User: What is the target?

Reply: It is a DUF3368 domain-containing protein from an unclassified Synechococcus, possibly just one domain of it.

User: Here are the sequences, with the nanobody binder numbered sequentially rather than by an antibody scheme.

Target: MPVMIDYDKLHGKLSMSKLLSIEPAPLRKLLKAGLRRGASPQELNVVIVDQFKWSPDSEEARRLLGHLKDIGWLVFEQERWKTHF

Starting nanobody: QVQLVESGGGLVQVGGSLRLSCVVSGSIPSAYIMGWYRQAPGKRREMVADITSDGYTYYAGSVKGRFTISRDNAKKTSYLQMNNVKPEDTGVYYCRLYSRDTYWGQGTQVTVSS

Predicted complex (target, then binder):
Amino acid sequence: MPVMIDYDKLHGKLSMSKLLSIEPAPLRKLLKAGLRRGASPQELNVVIVDQFKWSPDSEEARRLLGHLKDIGWLVFEQERWKTHF
Amino acid sequence: QVQLVESGGGLVQVGGSLRLSCVVSGSIPSAYIMGWYRQAPGKRREMVADITSDGYTYYAGSVKGRFTISRDNAKKTSYLQMNNVKPEDTGVYYCRLYSRDTYWGQGTQVTVSS
Repeated sequence: MPVMIDYDKLHGKLSMSKLLSIEPAPLRKLLKAGLRRGASPQELNVVIVDQFKWSPDSEEARRLLGHLKDIGWLVFEQERWKTHF
Repeated sequence: QVQLVESGGGLVQVGGSLRLSCVVSGSIPSAYIMGWYRQAPGKRREMVADITSDGYTYYAGSVKGRFTISRDNAKKTSYLQMNNVKPEDTGVYYCRLYSRDTYWGQGTQVTVSS
């Protein structure tokens, strides 16, 4: 089944409660990978391929990561992607 | 605190071109996505195109190859260039800004006539 993201719902302040209930499940996995020490670019790409079934270079992956970065939920710092509340 | 104002809507002939603009004002965040959506009578509002702060674009399949989204960050403006318009492109076009918050414009009517 292809992963479908409802981008209209991806806004506002992120919290642990929102993260644990966010749909779809691959998106929760992606945001969880950025917790604590965060995810290297390779680790994040593995999540994209394994959970979303997308190439990391696909339009879908670029749109999602760009969106999450622009709303401040995902931040690249110290060579790792980190999920920010 | 963030206001979006669309302009450029109007009547356009089938196969013609029209350029929509969205001017952003107020307390604008440092990173944001600009999007264009449309709503035809009796239909749900649908995404047309969006563009990230890094410049990556995404288009709905129905407009890919005909419409181009762009942004001028210095002018705080997003553009939707609509080429080779079809009757199904008729509707109210809204710009949207995504950041930690999301904001909508009031909409501008586009009517494609034969």

Where is the site?

Reply: It spans the target's helical residues Tyr7, Asp8, Arg62, Arg63, Gly66, His67, Asp70 and Ile71, and its loop residues Leu10, His11, Gly12, Lys13, Leu14, Gly72 and Phe85. All structures and outcomes here are computed predictions, untested by experiment.

User: The first trial mutates the binder's isoleucine 33 to valine, in CDR1. The starting design has no reliable pose, so there are no contacts to go on. What happens?

Reply: It ranks better and becomes the incumbent, the design to beat. Val33 rests against the target's His67 and Asp70. A compact hydrophobic side chain plausibly suits that helix face, though the contacts don't explain its advantage over isoleucine.

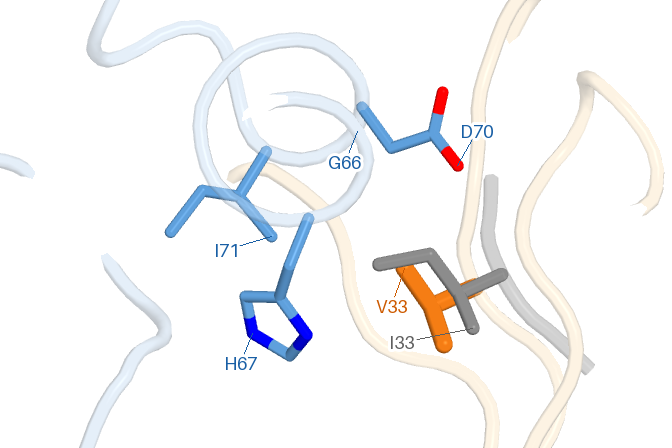
Isoleucine 33 to valine near the target's His67 and Asp70, with the old side chain gray, the new one orange and target residues blue. These views use one predicted model apiece and draw its polar contacts as dashes; the text follows the consensus of the predictions, so the two can differ.

User: What about serine 99 to glycine in CDR3? The serine's backbone hydrogen-bonds to that of the target's Gly12.

Reply: The calculation strongly disfavors it, and no dependable pose remains. Glycine could make the same backbone bond, so its extra flexibility may be what unsettles this version of the loop.

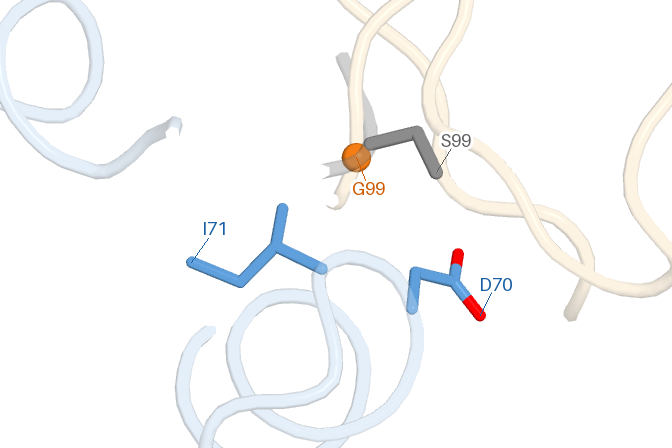
Serine 99 to glycine, with the target's Asp70 and Ile71.

User: Suppose serine 99 to glycine comes with threonine 102 to valine, at a CDR3 position lying against the target's His11.

Reply: The pair ranks worse than the incumbent. Gly99 lacks the bond to Gly12, Val102 still meets His11, and the binder's Tyr98 gains a hydrogen bond to the target's Asp8. The setback is smaller than with glycine alone, suggesting that valine compensates in part.

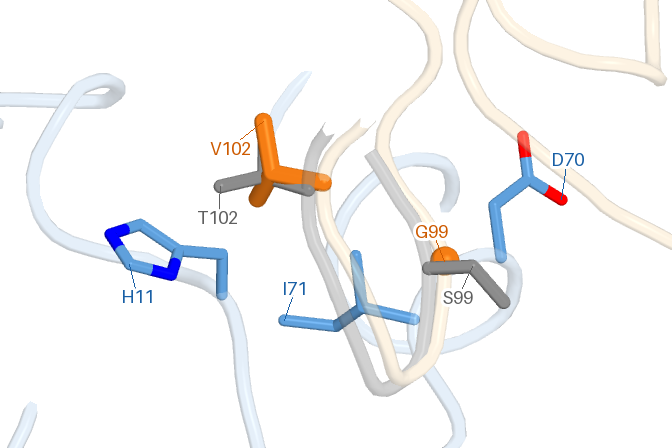
Serine 99 to glycine and threonine 102 to valine, with the target's His11, Asp70 and Ile71.

User: In CDR2, Asp54 forms a salt bridge with the target's Lys69. How does aspartate 54 to glutamate fare?

Reply: It is predicted to be tolerated, with no real gain, so aspartate stays. Glutamate keeps the bridge, presumably because either acid can reach a flexible lysine. The binder's Lys64 also pairs with the target's Glu59.

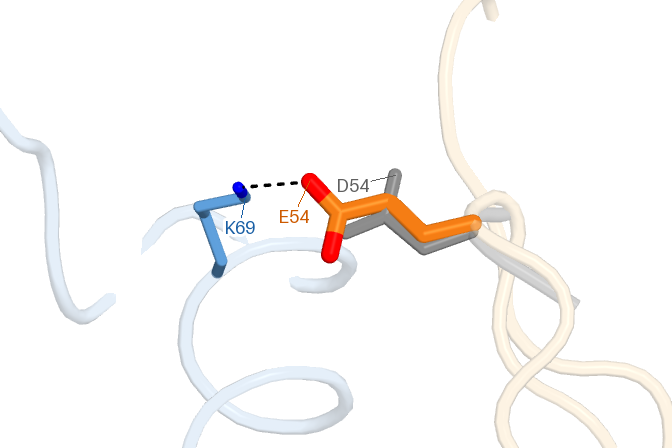
Aspartate 54 to glutamate, with the target's Lys69.

User: And arginine 100 to lysine in CDR3? The arginine shares a backbone hydrogen bond with the target's Gly12 and also bonds to the backbone of Phe85.

Reply: This is predicted to impair binding and is dropped. Lysine keeps both bonds and adds packing on the target's Gly72, so the contacts leave the decline unexplained.

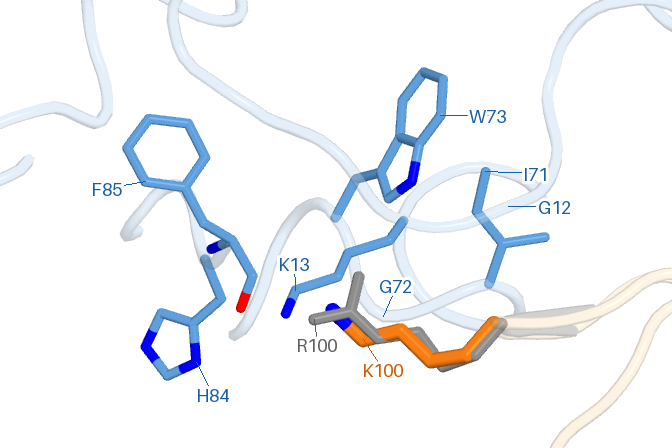
Arginine 100 to lysine, with target residues including Gly12, Gly72 and Phe85.

User: Tyr98 in CDR3 leans on the target's His67. What does tyrosine 98 to asparagine do?

Reply: The calculation favors it, making it the incumbent. Asn98 hydrogen-bonds to the backbone of the target's Leu10 and packs against His11 and Ile71. The binder's Met47 and Tyr56 gain contact with the target's Asp8 and Arg63, respectively, while CDR3 gives up its Gly12 bonds and its Thr102 packing. A small amide probably fits beside exposed backbone better than a large ring does.

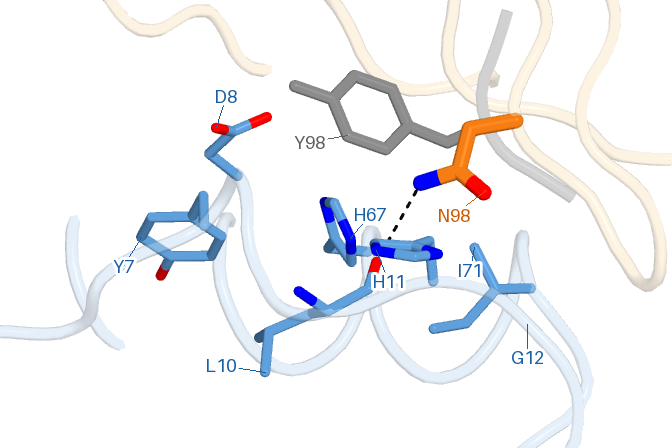
Tyrosine 98 to asparagine, with target residues including Leu10, His11, His67 and Ile71.

User: Next come tyrosine 32 to histidine in CDR1 and serine 99 to tyrosine. Both old residues graze the target's Asp70, and the serine also brushes Gly12 and Ile71.

Reply: Together they rank far worse, without a credible pose. A ring at 99 could crowd the interface, but the two mutations' effects can't be separated.

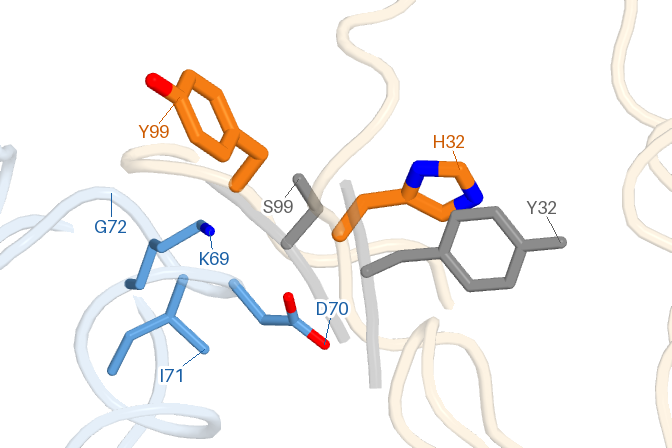
Tyrosine 32 to histidine and serine 99 to tyrosine, with the target's Lys69, Asp70, Ile71 and Gly72.

User: Val33 sits on the target's His67 and Asp70. What about valine 33 to leucine?

Reply: That is predicted to be damaging, so valine stays. Leu33 touches His67 and Ile71. CDR2 gains contacts, but the salt bridges from the binder's Asp50 to the target's Arg63 and from its Arg96 to the target's Asp8 disappear. Leucine branches farther from the backbone, which may shift how the binder sits.

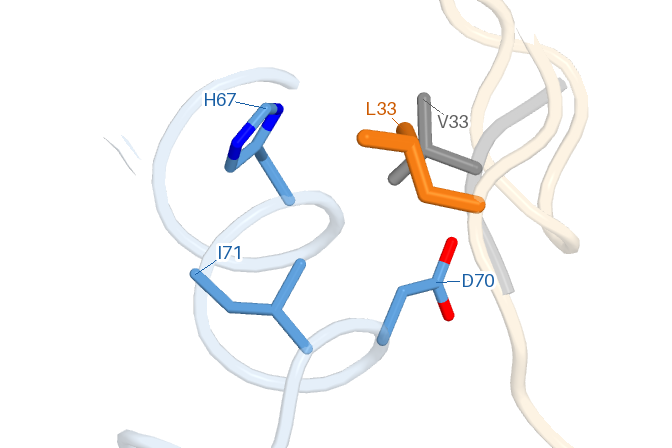
Valine 33 to leucine, with the target's His67, Asp70 and Ile71.

User: Consider serine 53 to tyrosine with tyrosine 56 to glutamine, both in CDR2. Ser53 hydrogen-bonds to the target's Asp70 through backbone and side chain, while Tyr56 lies against Arg62 and Arg63.

Reply: The calculation heavily disfavors the pair and finds no convincing pose. Tyrosine probably cannot reproduce serine's short-range grip on the carboxylate, though the glutamine may also contribute.

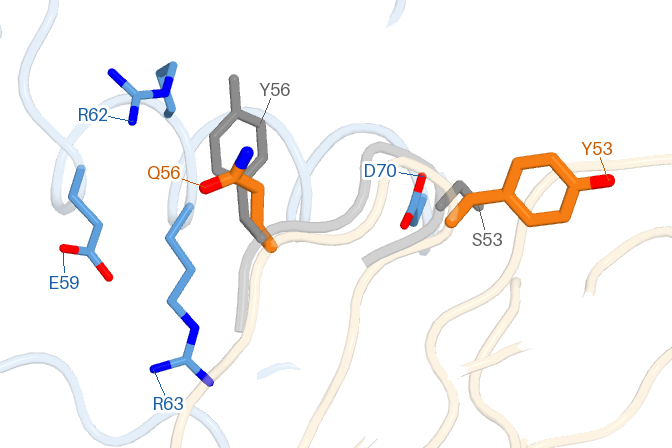
Serine 53 to tyrosine and tyrosine 56 to glutamine, with the target's Glu59, Arg62, Arg63 and Asp70.

User: What about tyrosine 56 to tryptophan with tyrosine 58 to serine? Both CDR2 tyrosines contact the target's Arg63, and Tyr56 also meets Arg62.

Reply: This ranks worse and is set aside. Those contacts persist and Trp56 reaches the target's Glu59, but the binder's Asp54 loses its salt bridge. Added bulk at 56 or the missing ring at 58 could be responsible.

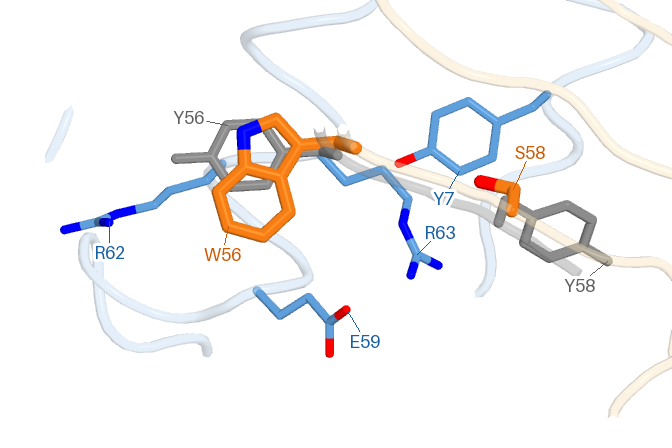
Tyrosine 56 to tryptophan and tyrosine 58 to serine, with the target's Tyr7, Glu59, Arg62 and Arg63.

User: Also in CDR2, take threonine 52 to lysine and threonine 57 to tryptophan. Thr52 nestles against the target's Gly66 and His67, and Thr57 just reaches Arg63.

Reply: They are predicted to impair binding severely, and the pose becomes uncertain. Glycine lets a partner approach the helix closely, so a long lysine may lack room, although neither mutation is tested alone.

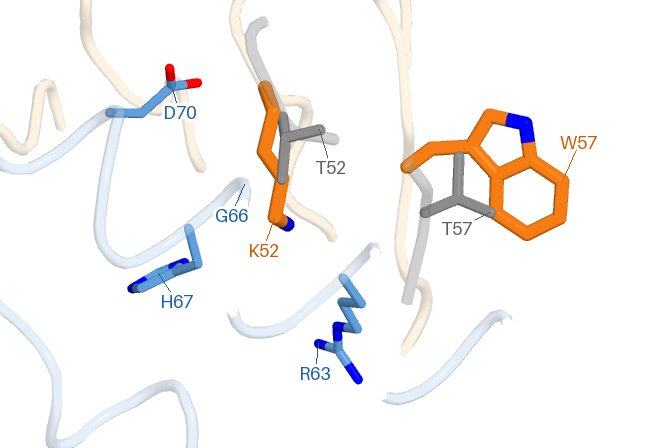
Threonine 52 to lysine and threonine 57 to tryptophan, with the target's Arg63, Gly66, His67 and Asp70.

User: How about tyrosine 32 to phenylalanine with serine 53 to aspartate? Tyr32 skims the target's Asp70, and Ser53 hydrogen-bonds to it.

Reply: The combination is predicted to be highly damaging and yields no trustworthy pose. Replacing a hydroxyl donor with a negative charge beside Asp70 is a likely cause, but the phenylalanine cannot be ruled out.

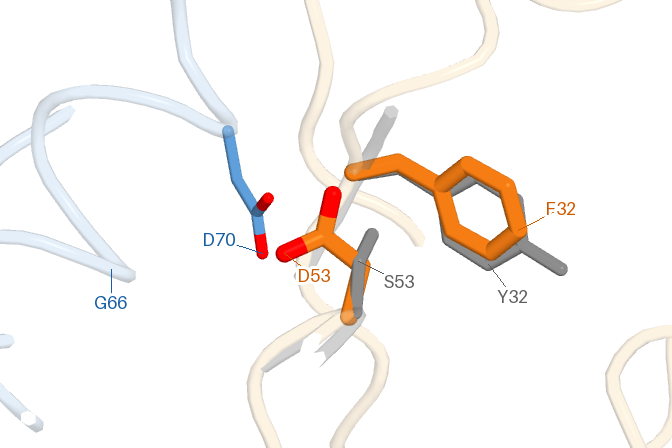
Tyrosine 32 to phenylalanine and serine 53 to aspartate, laid onto the earlier design's pose, with the target's Gly66 and Asp70.

User: Thr102 now makes only glancing contact with the target's His11 and Gly12. What does threonine 102 to glutamate do?

Reply: It ranks about the same, leaving the incumbent in place. Glu102 packs against His11, and the cost of partly burying a charge might cancel that gain.

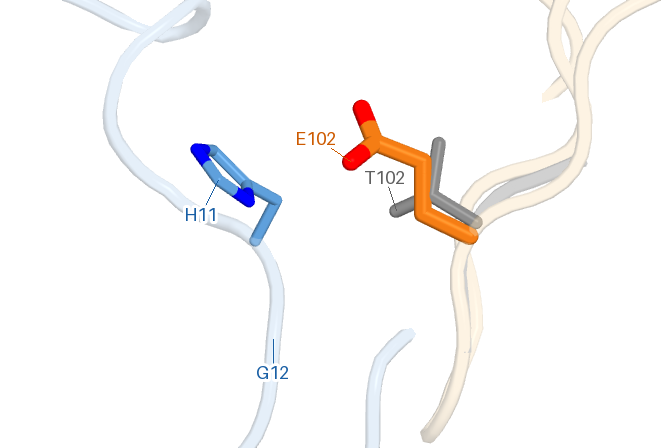
Threonine 102 to glutamate, with the target's His11 and Gly12.

User: Now alanine 31 to glycine in CDR1 joins serine 99 to tyrosine. Ala31 rests on the target's Asp70, and Ser99 lightly touches Gly12, Asp70 and Ile71.

Reply: The design ranks much worse. Gly31 scarcely reaches Asp70, while Tyr99 presses on Asp70, Ile71 and Gly72. CDR3 gains hydrogen bonds, but CDR2 loses its salt bridges to the target's Arg63 and Lys69 and its packing on Gly66. The ring may lever the binder off the helix, though Tyr99 is never tested by itself.

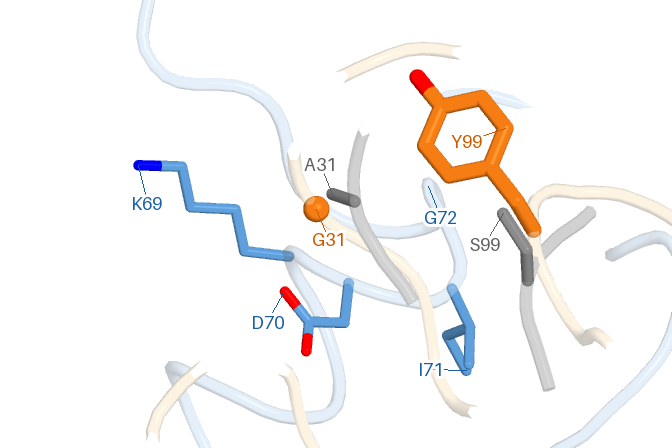
Alanine 31 to glycine and serine 99 to tyrosine, with the target's Lys69, Asp70, Ile71 and Gly72.

User: What if the residue on the target's His67 and Asp70 reverts, valine 33 to isoleucine?

Reply: The reversal is predicted to be tolerated without benefit, so valine remains. Ile33 keeps both contacts, while the binder's Asn98 loses its packing on the target's Ile71. With Asn98 present, either beta-branched residue seems to fit, so valine's earlier advantage appears to depend on context.

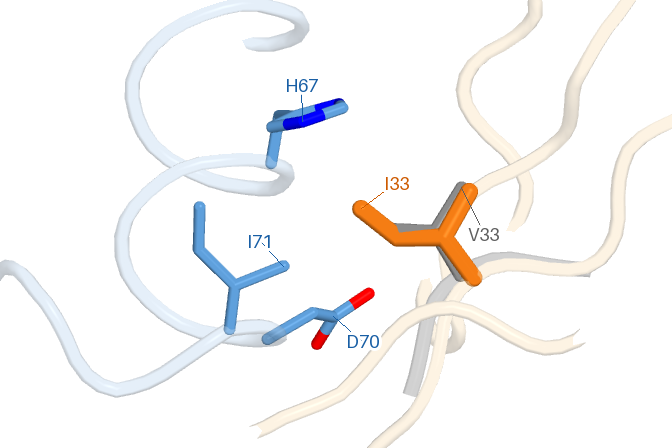
Valine 33 to isoleucine, with the target's His67, Asp70 and Ile71.

User: Arg100 currently hydrogen-bonds to the backbone of the target's Gly72 and Phe85. How does arginine 100 to tyrosine fare?

Reply: It is strongly disfavored by the calculation. Tyr100 makes a backbone bond to the target's Gly12 and lies against Lys13 and Gly72, but the old bonds are gone. Since lysine also falls short, arginine's broad, charged hydrogen-bond donor may be what suits this spot.

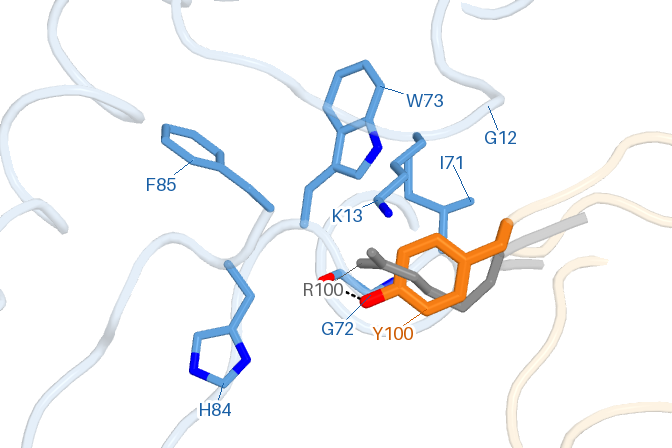
Arginine 100 to tyrosine, with target residues including Gly12, Lys13, Gly72 and Phe85.

User: What about tyrosine 56 to threonine with serine 99 to glycine? Tyr56 covers the target's Arg62 and Arg63, while Ser99 brushes Gly12, Asp70 and Ile71.

Reply: The pair is predicted to improve binding, and both mutations enter the incumbent. Thr56 still meets both arginines, and Gly99 grazes Asp70 and Ile71. The binder's Met47 packing and Asp54 salt bridge are lost, so the contacts don't explain the gain, and neither mutation can take sole credit. Glycine may be acceptable now because Ser99 had already lost its Gly12 bond when Asn98 arrived.

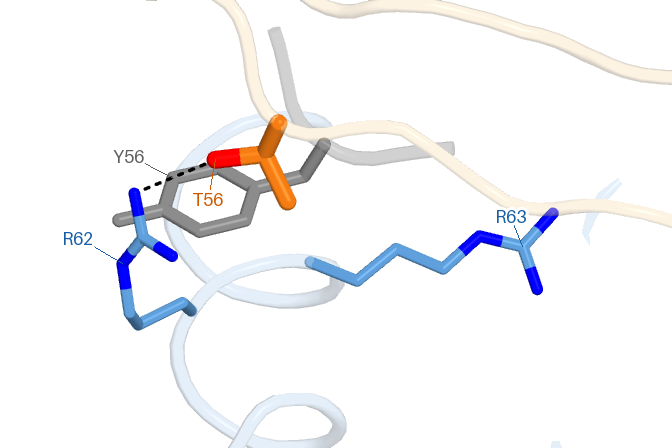
Tyrosine 56 to threonine, with the target's Arg62 and Arg63.

User: And threonine 102 to valine on its own? The threonine hardly contacts the target's His11.

Reply: It is predicted to be advantageous and is kept. Val102 packs against His11, probably helped by a methyl replacing the hydroxyl. The binder's Asn98 trades its His11 packing for a hydrogen bond to the target's His67, and Arg100 regains its backbone bond to Gly12.

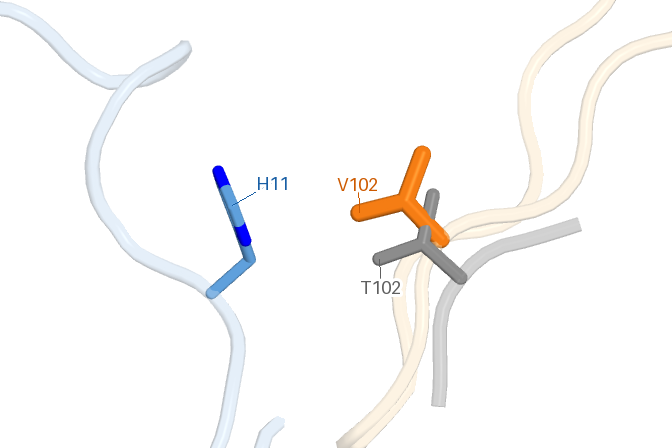
Threonine 102 to valine, with the target's His11.

User: Which design is best overall?

Reply: That last one, carrying Val33, Thr56, Asn98, Gly99 and Val102. It ranks far better than the start and has a confidently predicted interface.

Final nanobody: QVQLVESGGGLVQVGGSLRLSCVVSGSIPSAYVMGWYRQAPGKRREMVADITSDGTTYYAGSVKGRFTISRDNAKKTSYLQMNNVKPEDTGVYYCRLNGRDVYWGQGTQVTVSS

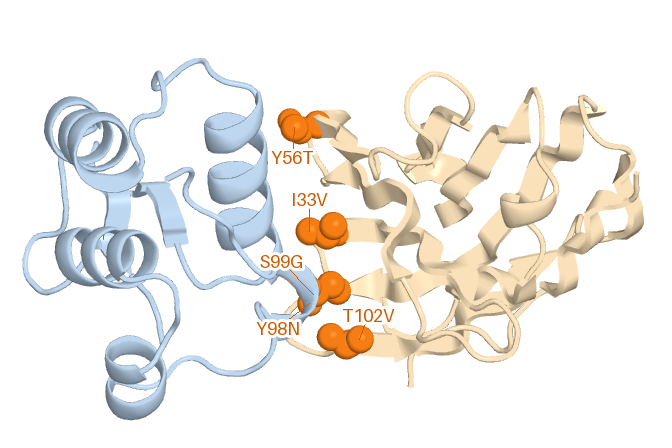
The final complex, with the target pale blue, the binder pale orange and side chains that differ from the start as orange spheres.

User: So what does this target want from a binder?

Reply: Along the target's helix, the predictions favor compact side chains: Ala31 and Val33 against Asp70, Val33 also on His67, Thr52 over Gly66, and Ser53 donating hydrogen bonds to Asp70. The target's Arg63 takes a salt bridge from Asp50 and packing from Thr56 and Tyr58, while its Asp8 hydrogen-bonds with the framework's Tyr37 and CDR3's Arg96.

At the target's loop, they favor a small amide at binder position 98 bonding to Leu10's backbone and to His67, arginine at 100 beside Gly12 and Lys13, and a small hydrophobic residue at 102 on His11. The salt bridge to Lys69 appears dispensable, and glycine at 99 is favored only alongside Asn98 and Thr56.

They disfavor leucine at 33 and lysine or tyrosine at 100. On the weaker evidence of paired mutations, they also argue against bulk at 52, 53 or 99 and an acid facing Asp70.